# Side-chain substitutions in an antibody Fv directed at a LIN ARM-like domain

The target, a putative E3 ubiquitin-protein ligase LIN ARM-like domain-containing protein from asterids, had the sequence: MKQDNEEEEAVEDWLAKLSASLVTDGKKSFLDSISQCLSCGYREMTKISLTTMVWFSSSLASVPDSEFQLPAFSVLISKLKENLENSEWIEHKILAATSLLNFSKIPDCMNIMLTMASEIAAPLSDLLEENRTAKELYALISQED

The starting antibody Fv had the sequence: VH: QVQLQESGPGLVAPSQSLSITCTVSGFSLTFSSVNWVRQPPGKGLEWLGMIESDGDTSYNSALKSRLSISKDNSKSQVFLKMNSLHTDDTARYYCAREYLVVMDYWGQGTTLTVSS VL: DIVLTQSPASLSASVGETVTITCRASGNVFFLLAWYQQKQGKSPQLLVYYAGKLADGVPSRFSGSGSGTQYSLKINSLQPDDFGSYYCQHTLLSPYTFGGGTKLEIK

Structure prediction before any mutation:
């Protein structure tokens, strides 16, 4: 009960931060806010944050490379990897894998992901039989040049 | 290849209980959530609740005192139970798979009539 | 609970026309809005998710847009197969409420 109330308050607080960042500071404040929420430790808030990352990463294909902010994306990719590695909930792992697959279509993001390839590939092996996205991502991250 | 199929009693008397089974194939209940939705005749869709891959449940606020959702992962079945039925509970009942926080596959639905 | 209000509740249109259906949320749903099509006697089918992404197999004459509390579904060059009911739904927080629906009929 108390944890459910704390999660509801955290989600409401996160929504307020996200709304404010979109109004006042655009992409940078949004990226900082979502990065904090990916590590918050609450099931539903992390799920919403990961779903936001699926949405955000799927939209980046239409953005020119000159607007790419590598340091912020490096943090986001690392936190997606941490959720893929460590989350108790399969939904979080699937959302993280989907976000990472979307990021892999952007060369600079793929280069970041390759620096942690084994850490991404290992948790994917548990998902391969049940999830097409995980299978696709595993194939990409395990390729050698 | 993903399929969901609902089965239920068809006709039930008021004040009795409903039990509907959703049988799924083409995906594992340990990897996806399942939602329940109903539609009274000639009316819109009403979300009833869901069961997540780990068995955690959420319910429609107005109905939660009467609803229970459970599952058997090994039989690929999800169960909806509703107590204290009213004639207003007459509807077509659907189960739907949730993937990436959207309901991408739906069953055919099964009709429940609550009538004396 | 977030309430979704669809408009219009019904409309009639001819094949080849373009129509727009709207969905207004009582609170911000942050792109977590989906559109479903339901033909008479059939189950709902996902058309659009995340406000603007087309589900697999959905023709490009369908498009979704919006943010915050205001969302729209647009259908260009209506085909006979497009007539039926349309529902919006949010999935931000439980309960995952639906809009009241829009019935699209052939004129």
């Amino acid at each position: 009960m108390k944890q459910d109330n704390e999660e509801e308050e955290a989600v409401e607080d996160w929504l307020a931060k996200l709304s404010a960042s979109l109004v006042t500071d655009g992409k940078k404040s949004f990226l900082d806010s979502i990065s904090q929420c990916l590590s918050c430790g609450y099931r539903e808030m992390t799920k919403i944050s990961l779903t936001t990352m699926v949405w955000f990463s799927s939209s980046l294909a239409s953005v020119p490379d000159s607007e790419f902010q590598l340091p912020a994306f490096s943090v986001l990719i690392s936190k997606l990897k941490e959720n893929l590695e460590n989350s108790e909930w399969i939904e979080h792992k699937i959302l993280a894998a989907t976000s990472l697959l979307n990021f892999s279509k952007i060369p600079d993001c793929m280069n970041i992901m390759l620096t942690m390839a084994s850490e991404i590939a290992a948790p994917l092996s548990d998902l391969l039989e049940e999830n097409r996205t995980a299978k696709e991502l595993y194939a990409l991250i395990s390729q050698e040049d | 290849q993903v399929q969901l199929q609902e089965s239920g009693p068809g006709l039930v008397a008021p004040s009795q209980s409903l039990s509907i089974t959703c049988t799924v194939s083409g995906f594992s209940l340990t990897f996806s959530s399942v939602n329940w939705v109903r539609q009274p005749p000639g009316k819109g869709l009403e979300w009833l609740g869901m069961i997540e891959s780990d068995g955690d449940t959420s319910y429609n606020s107005a109905l939660k005192s009467r609803l229970s959702i459970s599952k058997d992962n090994s039989k690929s079945q999800v169960f909806l139970k509703m107590n204290s039925l009213h004639t207003d509970d007459t509807a077509r009942y659907y189960c739907a798979r949730e993937y990436l926080v959207v309901m991408d596959y739906w069953g055919q639905g099964t009709t429940l009539t609550v009538s004396s | 609970d977030i309430v979704l209000t669809q408009s219009p509740a019904s409309l009639s249109a001819s094949v080849g026309e373009t129509v727009t259906i709207t969905c207004r949320a009582s609170g911000n749903v942050f792109f977590l809005l989906a559109w479903y099509q339901q033909k008479q006697g059939k189950s709902p089918q996902l058309l659009v998710y995340y406000a603007g992404k087309l589900a697999d197999g959905v023709p490009s004459r369908f498009s979704g847009s919006g943010s915050g509390t205001q969302y729209s579904l647009k259908i260009n060059s209506l085909q006979p197969d497009d007539f039926g009911s349309y529902y919006c739904q949010h999935t931000l927080l439980s309960p995952y409420t639906f809009g009241g629906g829009t019935k699209l009929e052939i004129k």

The site was mostly helical. It comprised an N-terminal stretch from E8 to L22, a central stretch from R43 to S59, and a patch around I90, I94, L95 and L127. Binder residues are labelled heavy or light and numbered sequentially along each chain; unlabelled residues belong to the target. All structures and outcomes described here are model-based predictions, untested by experiment. Each candidate was made from, and compared with, the best design so far, termed the parent sequence.

## The first and second CDR loops

The first candidate combined heavy S33G, heavy S53R and light F30Y. Heavy S33 had no steady contact, heavy S53 hydrogen-bonded to E91, and light F30 lay against L15 and L18. Predicted affinity fell sharply, and the candidate was discarded. It could not be placed reliably on the target, so the cause remained unclear.

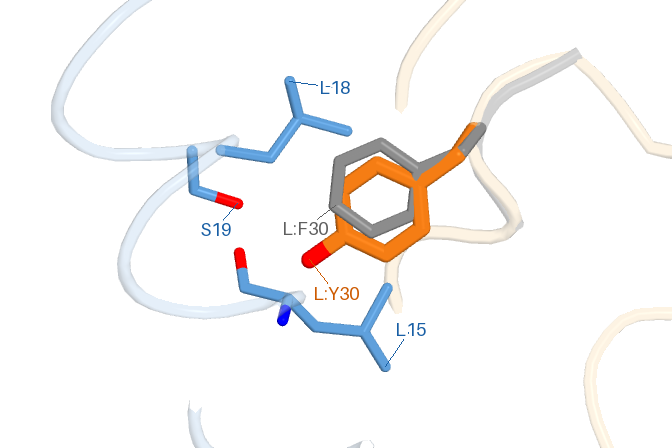
Light F30Y, superimposed on the parent's pose, near target L15, L18 and S19; close-ups show old side chains in gray, new ones in orange and target residues in blue. Only one of the repeated predictions is pictured each time, with dashes for its possible hydrogen bonds; the text follows the consensus of the predictions, so the two can differ.

The next candidate paired heavy S33G and light F30Y with light F31S, replacing a ring that touched T51, T52 and W55. In the model, the set appeared highly detrimental to binding, again leaving no trustworthy pose. Either shared substitution may have contributed: glycine can loosen a loop, and a tyrosine hydroxyl is costly to bury among leucines.

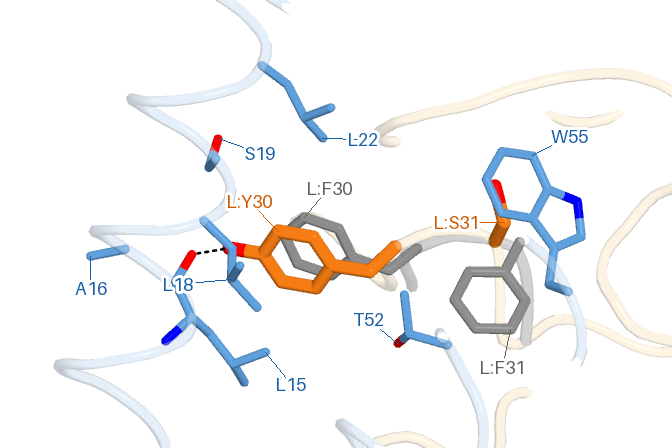
Light F30Y and light F31S near target L15, L18, T52 and W55.

## The charged patch and its surroundings

Heavy E52Q came with light G52D, L93F and P95K. Heavy E52 formed salt bridges with R43 and K47 but also lay near the acidic E44 and E91. Light L93 touched V11, while light G52 and P95 had no steady partners. Of the two sequences, the variant was the better predicted binder, and it became the parent.

Heavy Q52 hydrogen-bonded to R43, light D52 hydrogen-bonded to W55, and light F93 reached both V11 and I48. Light K95 made no steady contact, and light L32 now met I48 and T51. A neutral amide plausibly suited this mixed-charge patch by keeping a polar bond without repulsion, although the credit could not be divided.

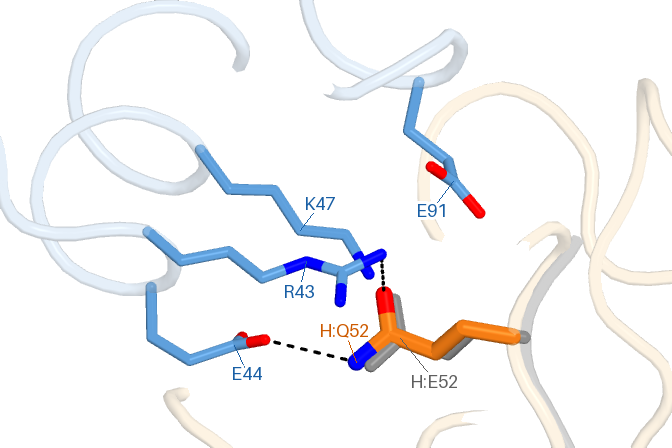
Heavy E52Q among target R43, E44, K47 and E91.

Heavy F31M, heavy D56Y and light L32W altered a ring resting on I90, L127 and E130, a salt bridge to R43, and a contact with I48 and T51, respectively. The binder was expected to lose affinity, and the parent sequence was kept. Light W32 retained its neighbours, but heavy M31 missed L127 and heavy Y56 merely leaned on R43. Lost packing or lost charge pairing could explain the decline.

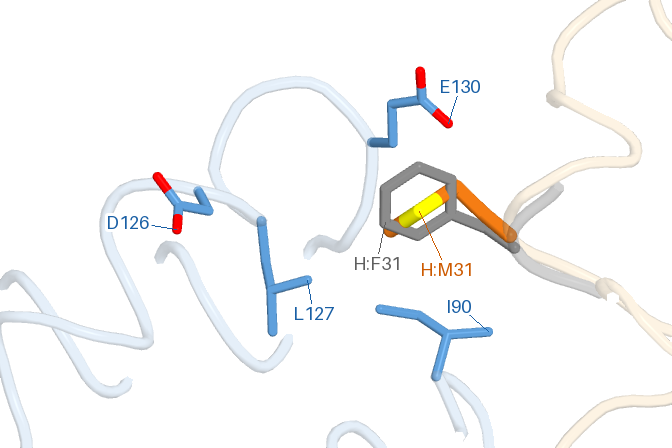
Heavy F31M beside target I90, L127 and E130.

Another candidate carried heavy F31L, the reversion heavy Q52E, and light F30N. It replaced the ring beside L127, the amide bonded to R43, and the ring covering L15, L18 and L22. With these in place, modelled binding was much weaker. Heavy L31 gained I94 and N131 but lost L127, heavy E52 paired with R43 close to the like-charged E91, and light N30 kept only L15. Asparagine was probably too small and polar for that leucine surface.

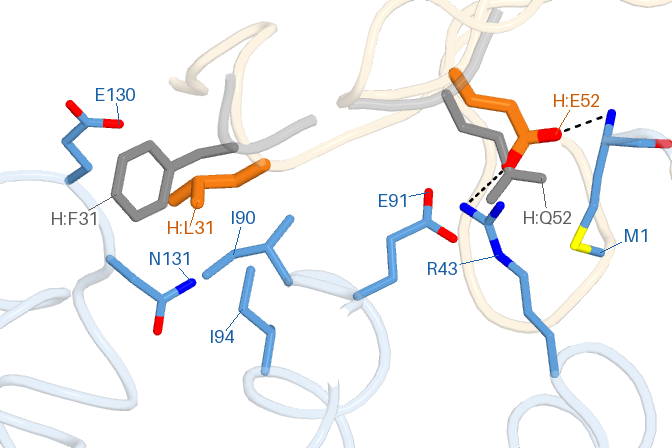
Heavy F31L and heavy Q52E near target R43, I90, E91 and E130.

Heavy Q52E was also tested with heavy F31Y, heavy D54E and light F93S. Besides the heavy positions just described, these affected a salt bridge from heavy D54 to R43 and packing of light F93 on V11 and I48. The complex was predicted to be far less stable. Heavy Y31 kept the ring's contacts, and heavy E54 kept its bridge while reaching W89 and the I90 backbone. However, heavy E52 and E98 both lay near E91, the bond from heavy S53 to E91 disappeared, and light S93 only grazed the target. Crowded acids and lost packing were the likely causes.

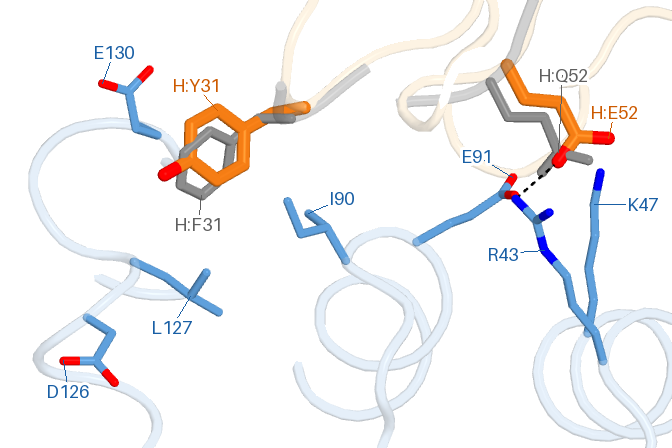
Heavy F31Y and heavy Q52E near target R43, K47, E91 and L127.

## The surface from I48 to T98

Heavy S28Q, L100K and V101I were introduced with light L32Q. Heavy S28 brushed E130, heavy L100 rested on L95 and T98, heavy V101 touched T51, and light L32 touched I48 and T51. Computed affinity was greatly diminished, and no dependable pose emerged. Placing a charge and an amide at nonpolar contacts may have been responsible.

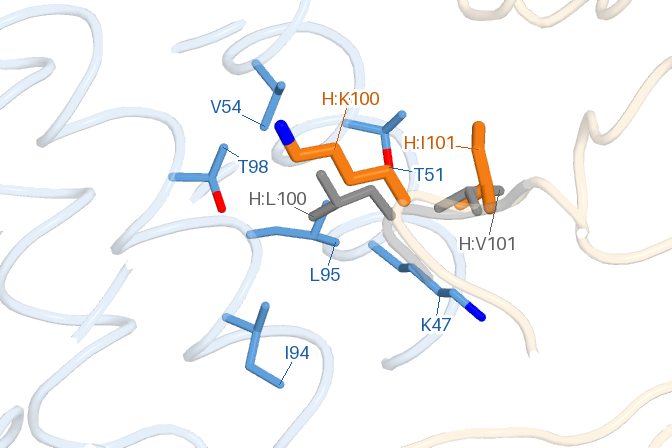
Heavy L100K and heavy V101I, superimposed on the parent's pose, near target T51, L95 and T98.

Light F31I was tested alone, at a position whose ring by now touched only W55. It appeared beneficial to predicted binding and was carried forward. The isoleucine kept W55, while light F30 gained T52 and light N28 bonded to S19; light F93 exchanged I48 for E8. A more compact hydrophobic residue may have let the loop settle closer.

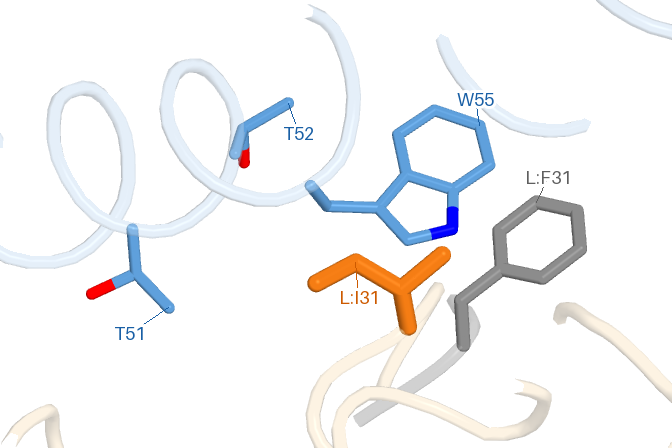
Light F31I beside target T51, T52 and W55.

Light L32F, L33V and A51M followed. Of the original residues, only light L32 had steady contacts, with I48 and T51. The model favoured the variant, which became the parent sequence. Light F32 kept the same partners, light M51 reached W55, and light V33 made no steady contact. Light N28 traded its bond to S19 for packing on A16. Fuller nonpolar coverage of the central stretch probably helped, though no substitution was isolated.

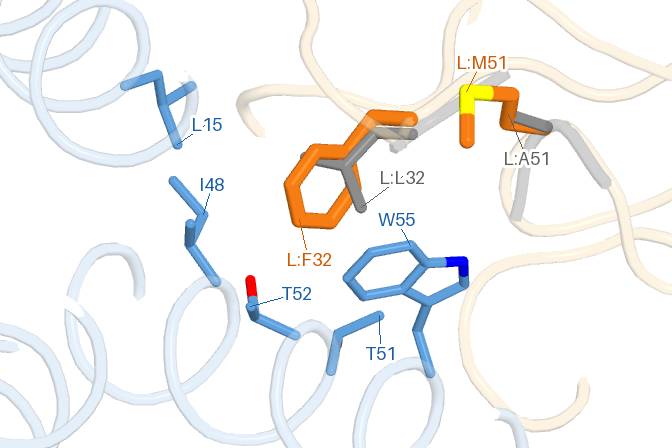
Light L32F and light A51M near target I48, T51 and W55.

Light I31P replaced the isoleucine lying against W55. A loss in affinity was predicted, so the isoleucine stayed. Proline still touched W55, but light F30 moved from L15 and T52 towards W55, and light F93 lost E12. The constrained proline backbone may have displaced the neighbouring ring.

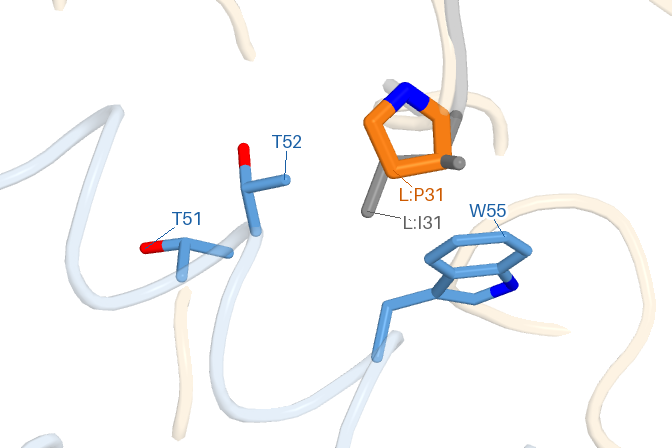
Light I31P beside target T51, T52 and W55.

## The light-chain loops and the R43 contact

Heavy D56I was combined with light F30L, F32M and K53F. Heavy D56 paired with R43; light F30 spanned L15, L18, S19, L22 and T52; light F32 covered I48 and T51; and light K53 touched W55 and bonded to S59. Modelled binding was weaker than for the parent sequence. Heavy I56 hardly reached R43, light L30 gained W14 but lost L22 and T52, and light M32 kept its partners. Light F53 lay on W55 and S58 without the hydrogen bond. The lost polar bonds and shorter reach at light 30 probably outweighed the gains.

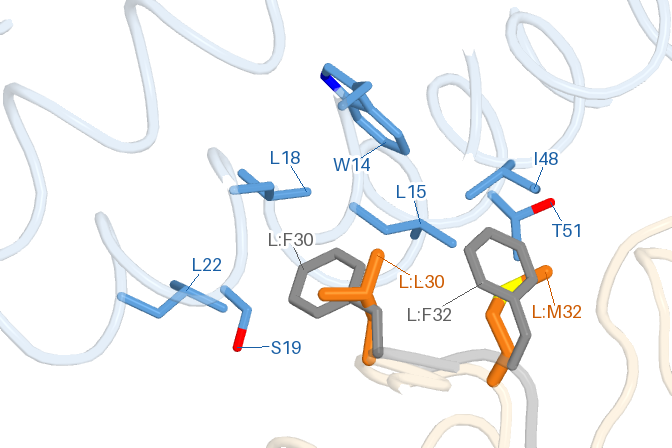
Light F30L and light F32M near target L15, L18, L22, I48 and T51.

Heavy S28L and light G27T changed residues that skimmed E130 and E12, respectively, while the accompanying light F93L replaced a ring touching E8, V11, E12 and I48. The complex was predicted to be about equally stable, and the parent was retained. Heavy L28 packed against E130, light T27 remained marginal, and light L93 kept only E8 and V11. Hydrogen bonds to E91 and K47 also disappeared, so the contacts did not fully explain the parity.

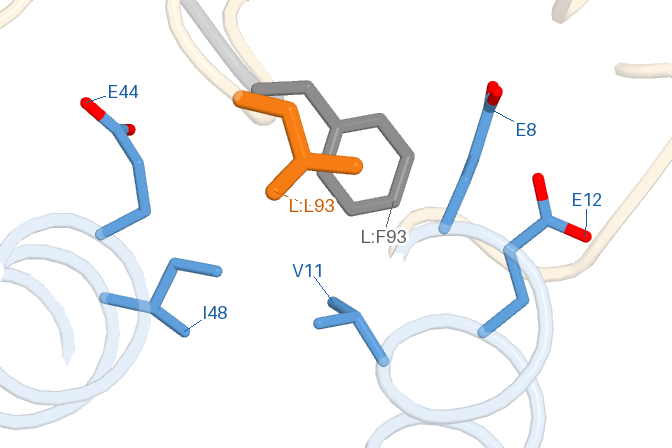
Light F93L near target E8, V11, E12 and I48.

Heavy D56E came with light I31K, Y50N and Y96S. Heavy D56 bridged to R43, light I31 touched W55, light Y50 covered T51, V54 and W55, and light Y96 grazed K47. Predicted affinity dropped steeply, and the binder shifted on the target. Heavy E56 kept the bridge, but light K31 and S96 had no steady contacts, and light N50 kept only W55. Heavy Y99 lost I94 and N131. Stripping hydrophobic cover from around W55 probably unseated the Fv.

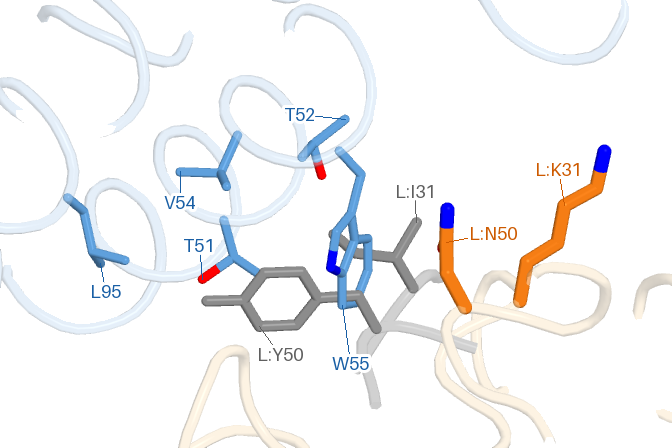
Light Y50N and light I31K near target T51, V54 and W55.

## The heavy-chain loops near K47 and I90

Heavy S28A, E98Q and L100R were joined by light Y50F. Heavy S28 brushed E130, heavy E98 paired with K47, heavy L100 lay on I94, L95 and T98, and light Y50 covered T51, V54 and W55. The set appeared strongly detrimental to computed binding, with no reliable pose. As with the earlier lysine, a charge at heavy 100 was a plausible cause, as was neutralising the partner of K47.

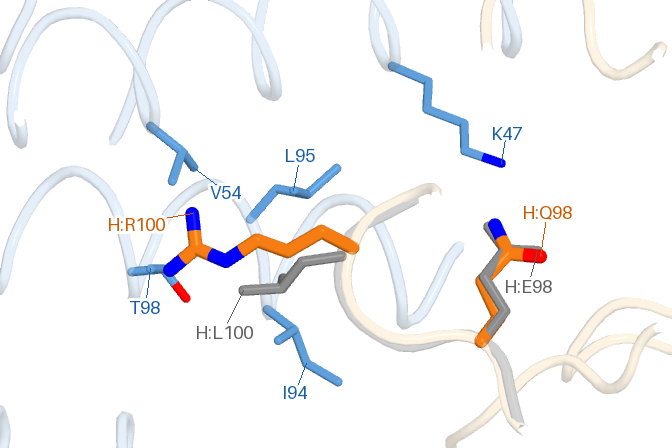
Heavy L100R and heavy E98Q, superimposed on the parent's pose, near target K47, I94, L95 and T98.

Heavy T30I, F31K and L100I were tested with light F32Y. Heavy T30 was marginal to I90, heavy F31 touched I90, L127 and E130, heavy L100 touched I94, L95 and T98, and light F32 touched I48 and T51. The parent sequence was the better predicted binder. Heavy I30 stayed marginal, heavy K31 lost L127, and heavy I100 kept only L95. Light Y32 added a bond to the I48 backbone, which apparently did not offset the reduced packing.

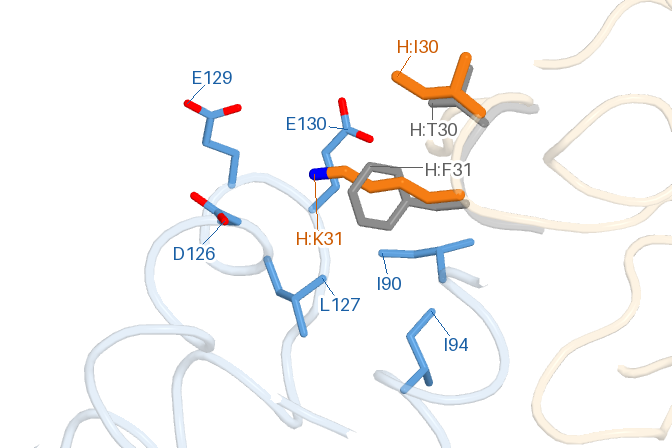
Heavy F31K and heavy T30I near target I90, L127 and E130.

Heavy E98W alone replaced the glutamate paired with K47. The binder was expected to suffer a large loss in affinity, and the substitution was discarded. Tryptophan found no steady partner. Polar links from heavy S53 to E91, light S94 to K47 and light K95 to E8 also vanished. The glutamate probably supported a wider polar network, although the added bulk may also have mattered.

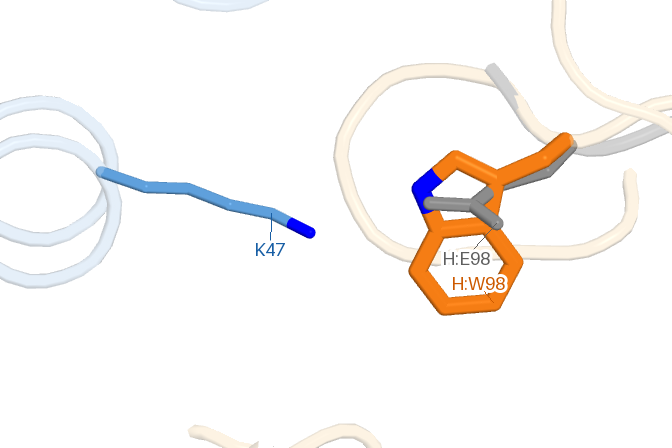
Heavy E98W near target K47.

## The resulting interface

The best design overall had the sequence: VH: QVQLQESGPGLVAPSQSLSITCTVSGFSLTFSSVNWVRQPPGKGLEWLGMIQSDGDTSYNSALKSRLSISKDNSKSQVFLKMNSLHTDDTARYYCAREYLVVMDYWGQGTTLTVSS VL: DIVLTQSPASLSASVGETVTITCRASGNVFIFVAWYQQKQGKSPQLLVYYMDKLADGVPSRFSGSGSGTQYSLKINSLQPDDFGSYYCQHTLFSKYTFGGGTKLEIK

It carried heavy E52Q and light F31I, L32F, L33V, A51M, G52D, L93F and P95K. Its interface was modelled with confidence, and its predicted binding was far better than that of the starting Fv.

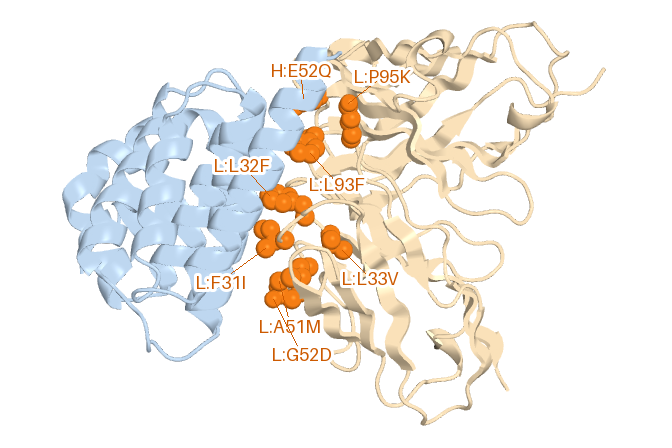
The final complex, with the target in pale blue, the binder in pale orange and side chains that differ from the start as orange spheres.

The predictions favoured broad hydrophobic coverage of the helices. This came from phenylalanine at light 30 over L15, L18 and L22, at light 32 over I48 and T51, and at heavy 31 over I90 and L127. Around W55 they favoured compact isoleucine at light 31, together with light Y50, M51 and D52. Heavy Y99 and L100 covered I94, L95 and T98, while light 93 accepted phenylalanine or leucine beside V11.

At the charged patch, the predictions favoured acids at heavy 54 and 56 for R43 and at heavy 98 for K47, with neutral glutamine at heavy 52 and serine at heavy 53 for E91. They disfavoured extra negative charge near E44 and E91, charged or small polar residues at the hydrophobic contacts, proline at light 31 and tryptophan at heavy 98. Only the preferences at light 31 and heavy 98 rested on single substitutions; the rest were inferred from combinations and modelled contacts.